# Side-chain changes in a minibinder for a TetR/AcrR family regulator

The target was a TetR/AcrR family transcriptional regulator from Propionibacteriaceae.

Target sequence: MTTTVDGPVSRRERNKAEKQRRILAAARSLFATKPFDEVTTQEVAETADVATGTLFNYATSKAELLMWVANGFTEEVLIGRIADSVAGLTDSDAAVDHICALLEPIVEVATRRPENFAAYTRESLFGPPGPHRSEALDVLAALETRIGEILVADPHRQLRQGLTPREAGRLVWSSMCMELLGMSLGHRCTRDQRAVLRDYVDSLVHGMLVGP

Starting binder sequence: MTLEELNRKALKILREQFSLAFKAMFILSKGGENSEEFKKVKEQFMKKHEELVEVLRQYKEKRRKR

A model of the two together, with the target as the first chain:
Amino acid sequence: MTTTVDGPVSRRERNKAEKQRRILAAARSLFATKPFDEVTTQEVAETADVATGTLFNYATSKAELLMWVANGFTEEVLIGRIADSVAGLTDSDAAVDHICALLEPIVEVATRRPENFAAYTRESLFGPPGPHRSEALDVLAALETRIGEILVADPHRQLRQGLTPREAGRLVWSSMCMELLGMSLGHRCTRDQRAVLRDYVDSLVHGMLVGP
Amino acid sequence: MTLEELNRKALKILREQFSLAFKAMFILSKGGENSEEFKKVKEQFMKKHEELVEVLRQYKEKRRKR
Repeated sequence: MTTTVDGPVSRRERNKAEKQRRILAAARSLFATKPFDEVTTQEVAETADVATGTLFNYATSKAELLMWVANGFTEEVLIGRIADSVAGLTDSDAAVDHICALLEPIVEVATRRPENFAAYTRESLFGPPGPHRSEALDVLAALETRIGEILVADPHRQLRQGLTPREAGRLVWSSMCMELLGMSLGHRCTRDQRAVLRDYVDSLVHGMLVGP
Repeated sequence: MTLEELNRKALKILREQFSLAFKAMFILSKGGENSEEFKKVKEQFMKKHEELVEVLRQYKEKRRKR
């Protein structure tokens, strides 16, 4: 078993990690404050204090930068909710509450910058392959899995015949994506968006679960 | 309509929205944000969204009455 110790390889890894941190922080800041179409890779490189050529060693396009930021954010959401165990989920209404709480940070970011959520969706579906796009599939699968775990946490309730927890989680997440995407397609917030999203989760959860 | 029928209607509308959203994203991937096709898809998507919200309202009201 080899261990990491201080040396040339360790120093090189620390320098690479530092550049990654600066690039990611710059991209996160810019996408938080500006629409996707208004962010440039030169602006990200300048903010991160790296040459544009150096930036491309870490992300090959603006879309890859956005996916990198989104992946990190979603991972943080999943980690932050592990401590909120499924213990104490005693009915379908509790499952609805837990799912809504899990998704709230994502909903907040998506509603703040709907055009960036649309860009993320467009590039995920039709963009060129890349490492951050590939990672996004795994991160979103983890989110879907977590939702499925919430749904089946109480052994006294079961999913309707023909649904696995993973499929149910995917249905919840995909449905939420459609509602969030509507904002970028010209739907202005003329209603309480959070209440609408909660009503949708409520309908899906109660439609998928059988039992007390 | 029963709660099950309302849920089924919501899923049907969602499938239609999904098709429209996919089409919208495809048009945008080709730089078509100013096209007539994109305008039509946006309008159709928004109309389906309004239908979905109404179905969800009916579902909530009926579930509460049970």

All structures and binding changes described here were computed by a prediction model, not measured in the lab.

Trial 1. When N to F at position 7 was modeled, the complex with the target was greatly stabilized. The starting design could not be placed reliably on the target. With phenylalanine in the binder's first helix, a defined complex emerged, and F7 lay against the target's R160, L204 and G207. A large nonpolar ring probably suited this patch better than a small polar amide, since it could cover a leucine and approach the backbone at a glycine. This design became the template.

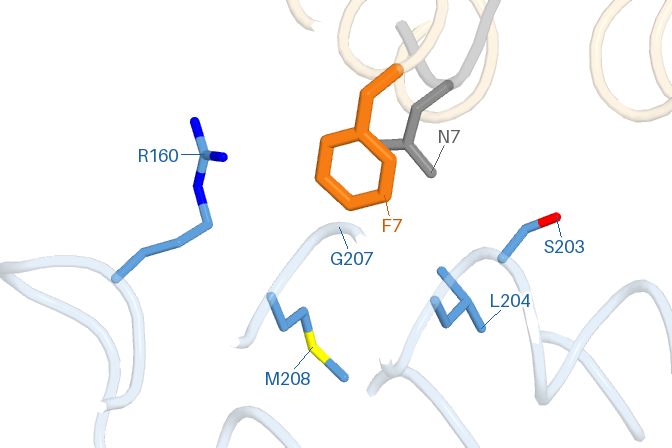
N to F at binder position 7, with the old side chain in gray, the new one in orange, and target residues including R160, L204 and G207 in blue. These views use one predicted model apiece and draw its polar contacts as dashes; the text follows the consensus of the predictions, so the two can differ.

Trial 2. R to N at position 63 was evaluated for its effect on binding, and the prediction was strongly unfavorable. In the template, R63 on the binder's second helix formed a salt bridge with the target's D202 and rested against H206. Asparagine is shorter and uncharged, so it could not supply that salt bridge, and the model no longer settled on a binding arrangement. The template kept R63.

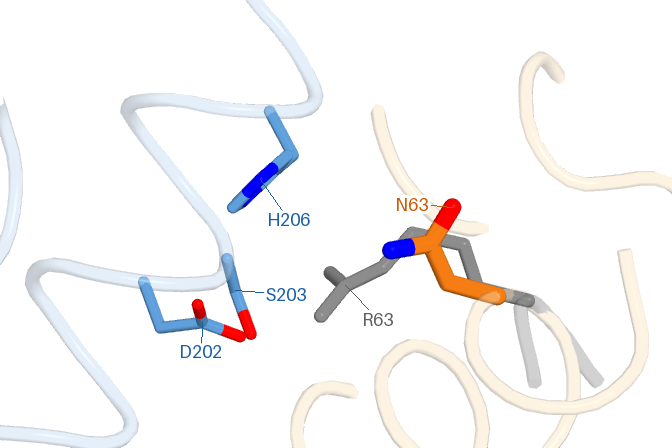
R to N at binder position 63, with the target's D202, S203 and H206.

Trial 3. Changing K to H at position 60 sharply lowered the predicted affinity. K60, in the second helix, had formed a salt bridge with the target's D199. Histidine touched D199 and hydrogen-bonded to D202, while the binder's R63 gained a hydrogen bond to the target's H206. Histidine is mostly neutral at physiological pH, and these hydrogen bonds apparently did not compensate for the lost charge pairing. K60 stayed.

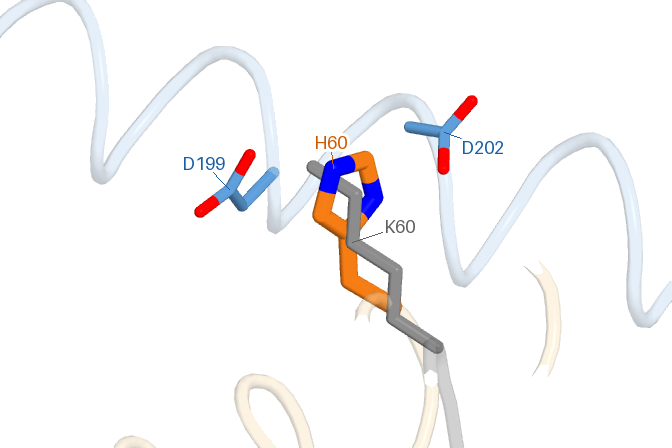
K to H at binder position 60, with the target's D199 and D202.

Trial 4. The predicted affinity conferred by M to F at position 25 trailed that of the template by a wide margin. M25 extended from the first helix among the target's T121, R122, L125, F126 and L181. Phenylalanine reached A118 but lost T121 and L125, and the binder's S29 lost contact with the target's F126. A flexible methionine can follow the shape of an irregular pocket, whereas the rigid ring probably fitted less well and disturbed its neighbors. M25 was retained.

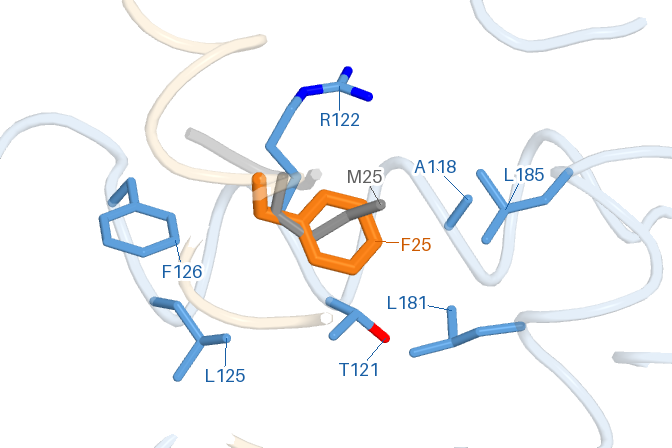
M to F at binder position 25, with target residues including A118, T121, R122, L125, F126 and L181.

Trial 5. The variant with L to A at position 56 was predicted to engage the target much less strongly than the template did. L56, in the second helix, had leaned against the target's Y200. With alanine there, no dependable complex was obtained. A methyl group was probably too short to cover the tyrosine ring as leucine had. The mutation was discarded.

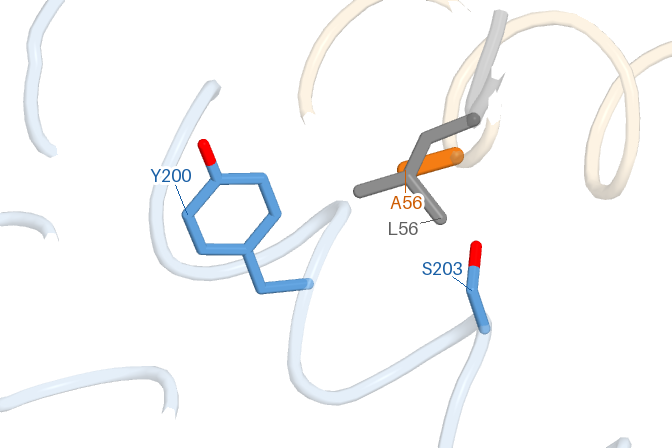
L to A at binder position 56, with the target's Y200 and S203.

Trial 6. Carrying S to G at position 29, the modeled complex appeared far less stable than with the template. S29, late in the first helix, had sat against the target's R122 and F126, and the glycine variant could not be positioned with any certainty. Removing the side chain may have cost a close fit at this spot, and glycine also tends to loosen helices. The template kept S29.

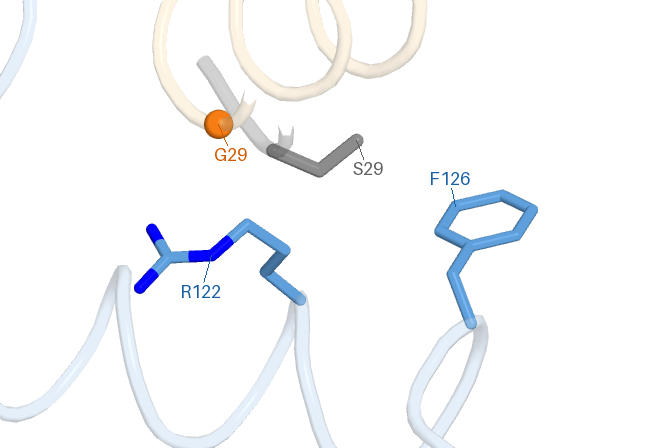
S to G at binder position 29, with the target's R122 and F126.

Trial 7. When F to W at position 45 was modeled, the stability of the complex was essentially unaffected. Both rings, projecting from the second helix, contacted the target's M178, G182 and L185. Elsewhere, the binder's H49 gained a hydrogen bond to the target's Y200. The site seemed to have room for a larger aromatic group, but the extra bulk reached no new partner. F45 remained.

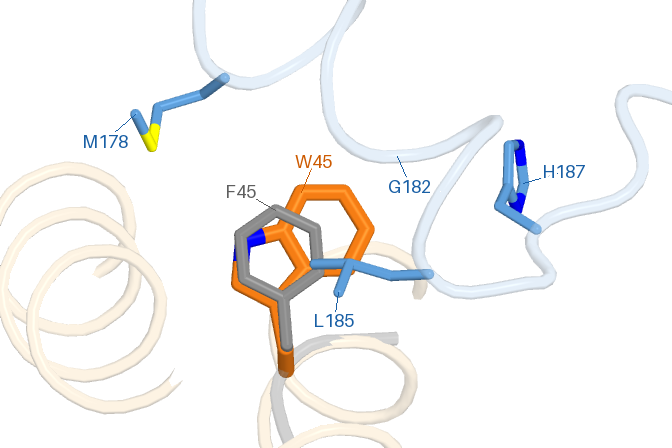
F to W at binder position 45, with the target's M178, G182, L185 and H187.

Trial 8. M to F at position 46 was assessed for its effect on binding, and the prediction was favorable. M46, in the second helix, had touched the target's G182 and H187, and phenylalanine kept both while adding L185. The binder's F38 and F45 lost contact with L185, while its H49 gained a hydrogen bond to the target's Y200 and its V53 came to rest on the same tyrosine. The broad ring plausibly covered this helix end and the adjoining loop better than methionine. The same substitution had been costly at position 25, which shows how much the local surface matters. The design with F7 and F46 became the template.

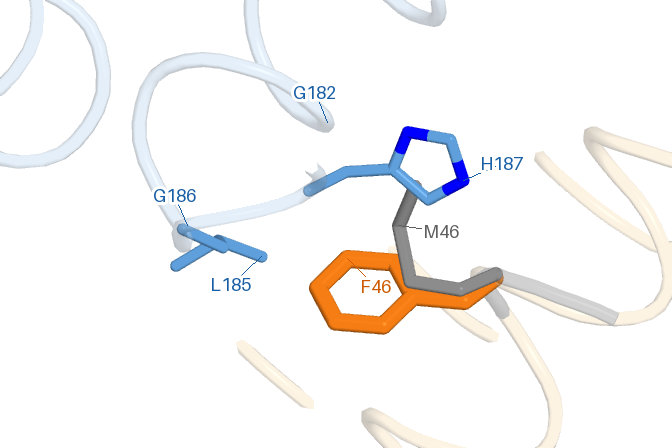
M to F at binder position 46, with the target's G182, L185, G186 and H187.

Trial 9. Changing E to M at position 4 left the predicted affinity about the same. E4, near the start of the first helix, had formed a salt bridge with the target's R160. Methionine found no consistent partner, and the binder's V53 lost contact with the target's Y200. The salt bridge apparently contributed little, perhaps because water competes well for charges at the edge of an interface. The template kept E4.

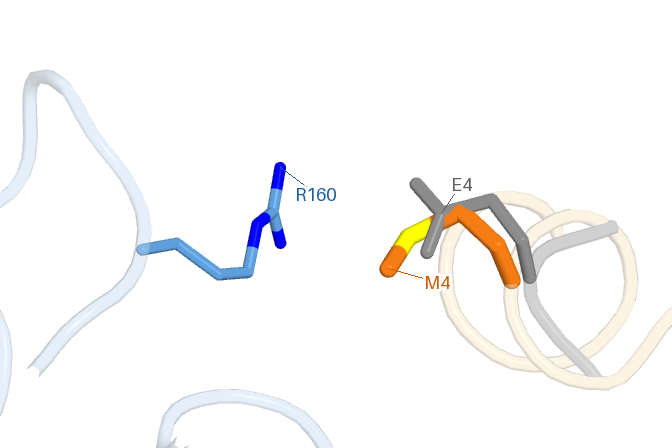
E to M at binder position 4, with the target's R160.

Trial 10. The predicted affinity conferred by K to Y at position 42 fell far below that of the template. K42, in the second helix, had only grazed the target's L185, yet the tyrosine variant yielded no trustworthy complex. So slight a contact does not explain the loss, although a bulky ring may have crowded the site. K42 stayed.

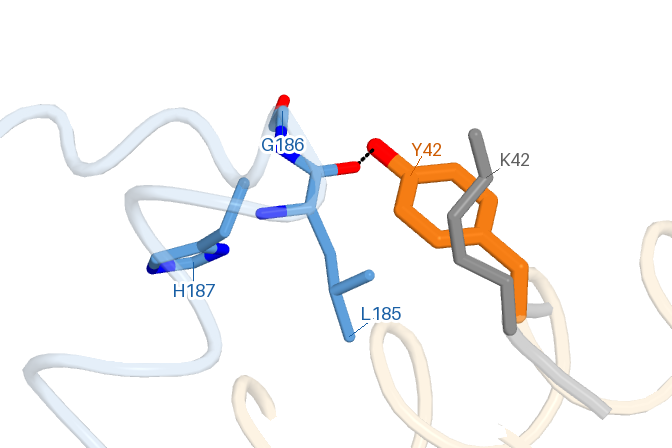
K to Y at binder position 42, with the target's L185, G186 and H187.

Trial 11. The variant with E to S at position 50 was predicted to engage the target about as strongly as the template did. E50, in the second helix, had hydrogen-bonded to the target's H187, and the shorter serine made no lasting contact. The binder's F38 and F45 regained the target's L185, while V53 lost Y200. Either the hydrogen bond was worth little or these shifts offset its loss. The mutation was not carried forward.

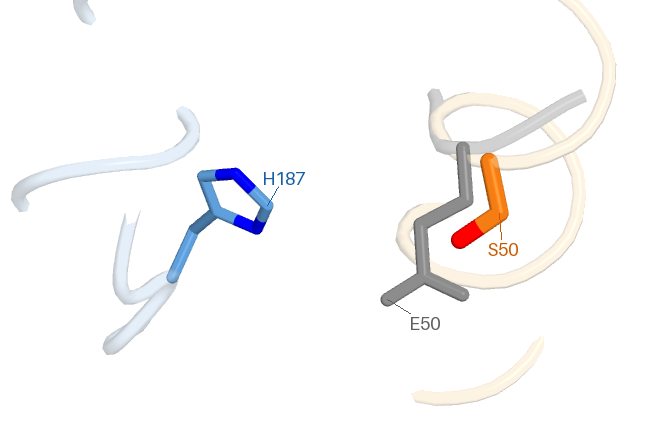
E to S at binder position 50, with the target's H187.

Trial 12. Carrying R to A at position 63, the modeled complex appeared much less stable than with the template. Alanine lost both the salt bridge to the target's D202 and the contact with H206. The binder's K60 paired with D202 instead, its F7 shifted from the target's L204 to M208, its Y59 shifted from S203 toward G207, and its H49 lost the hydrogen bond to Y200. Together with trial 2, this suggested that the position needed the reach and positive charge of arginine, and that a nearby lysine could not stand in for it. R63 was retained.

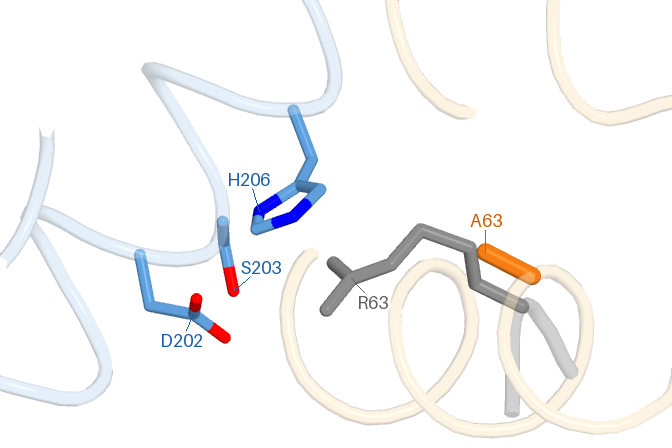
R to A at binder position 63, with the target's D202, S203 and H206.

Trial 13. When A to E at position 21 was modeled, the complex was strongly destabilized. A21, in the first helix, had fitted against the target's M178, whereas glutamate contacted L181 instead. The binder's F46 lost the target's G182, although F18 gained L171 and H49 hydrogen-bonded to H187. The likely cost was placing a larger, charged group in nonpolar surroundings with no counter-charge. The template kept A21.

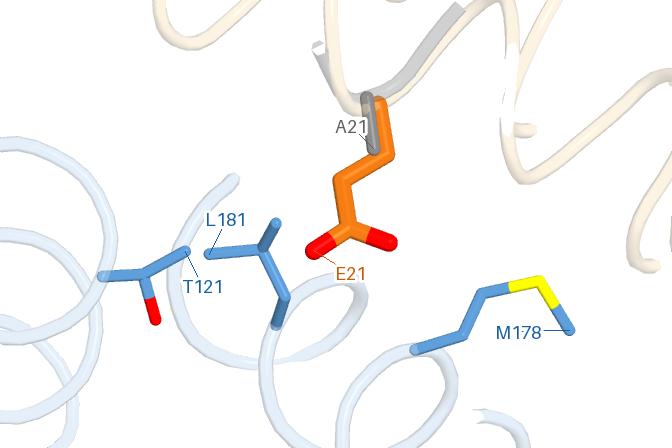
A to E at binder position 21, with the target's T121, M178 and L181.

Trial 14. Y to R at position 59 was evaluated for its effect on binding, and the prediction was neutral. Y59, in the second helix, had lain against the target's S203 and hydrogen-bonded to the backbone of G207. Arginine bonded to the backbone of S203 instead, and the binder's V53 lost the target's Y200. One long hydrogen-bond donor apparently served about as well as another. Y59 remained.

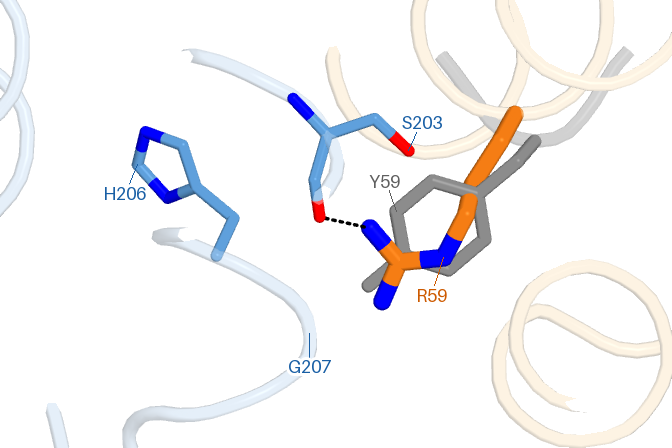
Y to R at binder position 59, with the target's S203, H206 and G207.

Trial 15. Changing S to D at position 29 greatly lowered the predicted affinity. Aspartate kept neither of serine's contacts with the target's R122 and F126, and it formed no salt bridge with that arginine. The binder's M25 lost the target's L125, L28 lost R122 and F46 lost G182, although F38 and F45 regained L185. Since glycine had also fared badly, the site seemed to favor a small, neutral side chain that fitted closely. S29 stayed.

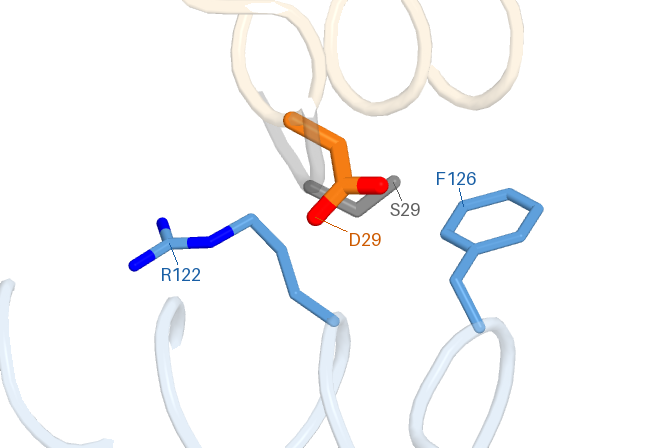
S to D at binder position 29, with the target's R122 and F126.

Trial 16. The predicted affinity conferred by L to F at position 52 far exceeded that of the template. L52, in the second helix, had only just reached the target's Y200, while phenylalanine lay against both Y200 and S175. The binder's H49 and V53 gave up their contacts with Y200, but V53 gained the target's R191, F7 gained M208 and F38 regained L185. The ring probably filled space that leucine had left open. The mutation was kept.

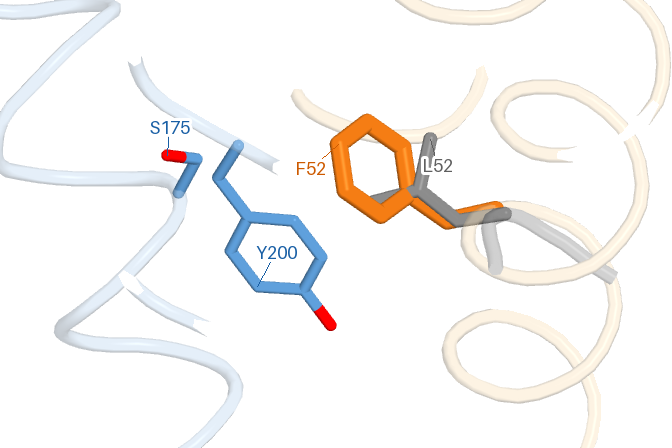
L to F at binder position 52, with the target's S175 and Y200.

The best design overall combined N to F at position 7, M to F at position 46 and L to F at position 52. It had a confidently modeled interface and was predicted to bind far better than the starting design.

Final binder sequence: MTLEELFRKALKILREQFSLAFKAMFILSKGGENSEEFKKVKEQFFKKHEEFVEVLRQYKEKRRKR

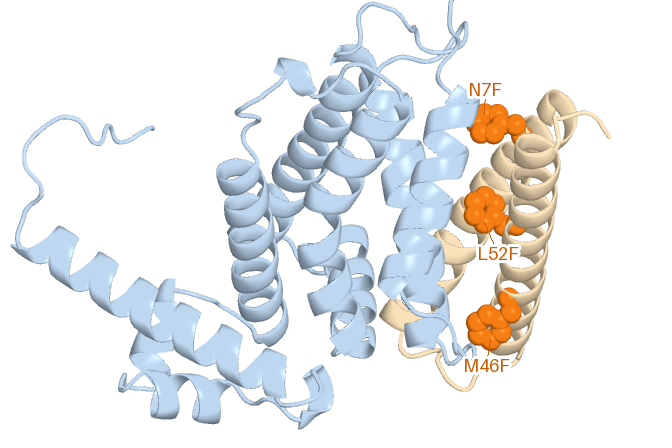
The final complex, with the target in pale blue, the binder in pale orange, and the side chains that differ from the start as orange spheres.

For this target, the predictions favored a largely nonpolar interface spread over both binder helices. Phenylalanine suited binder position 7 against the target's L204 and G207, position 46 against G182, L185 and H187, and position 52 against S175 and Y200. Position 25 favored flexible methionine among T121, L125, F126 and L181, and position 56 favored leucine over alanine against Y200. Small, uncharged residues were preferred at position 21, facing M178, and position 29, facing R122 and F126. The target's acidic D199 and D202 were best met by the binder's K60 and R63.

Binder positions 4, 45, 50 and 59 each tolerated the one substitution tried. The predictions argued against shortening or neutralizing K60 and R63, trimming L56, and placing acidic residues at 21 or 29 or glycine at 29. They also disfavored phenylalanine at 25 and tyrosine at 42, so aromatic rings were an advantage only at particular sites.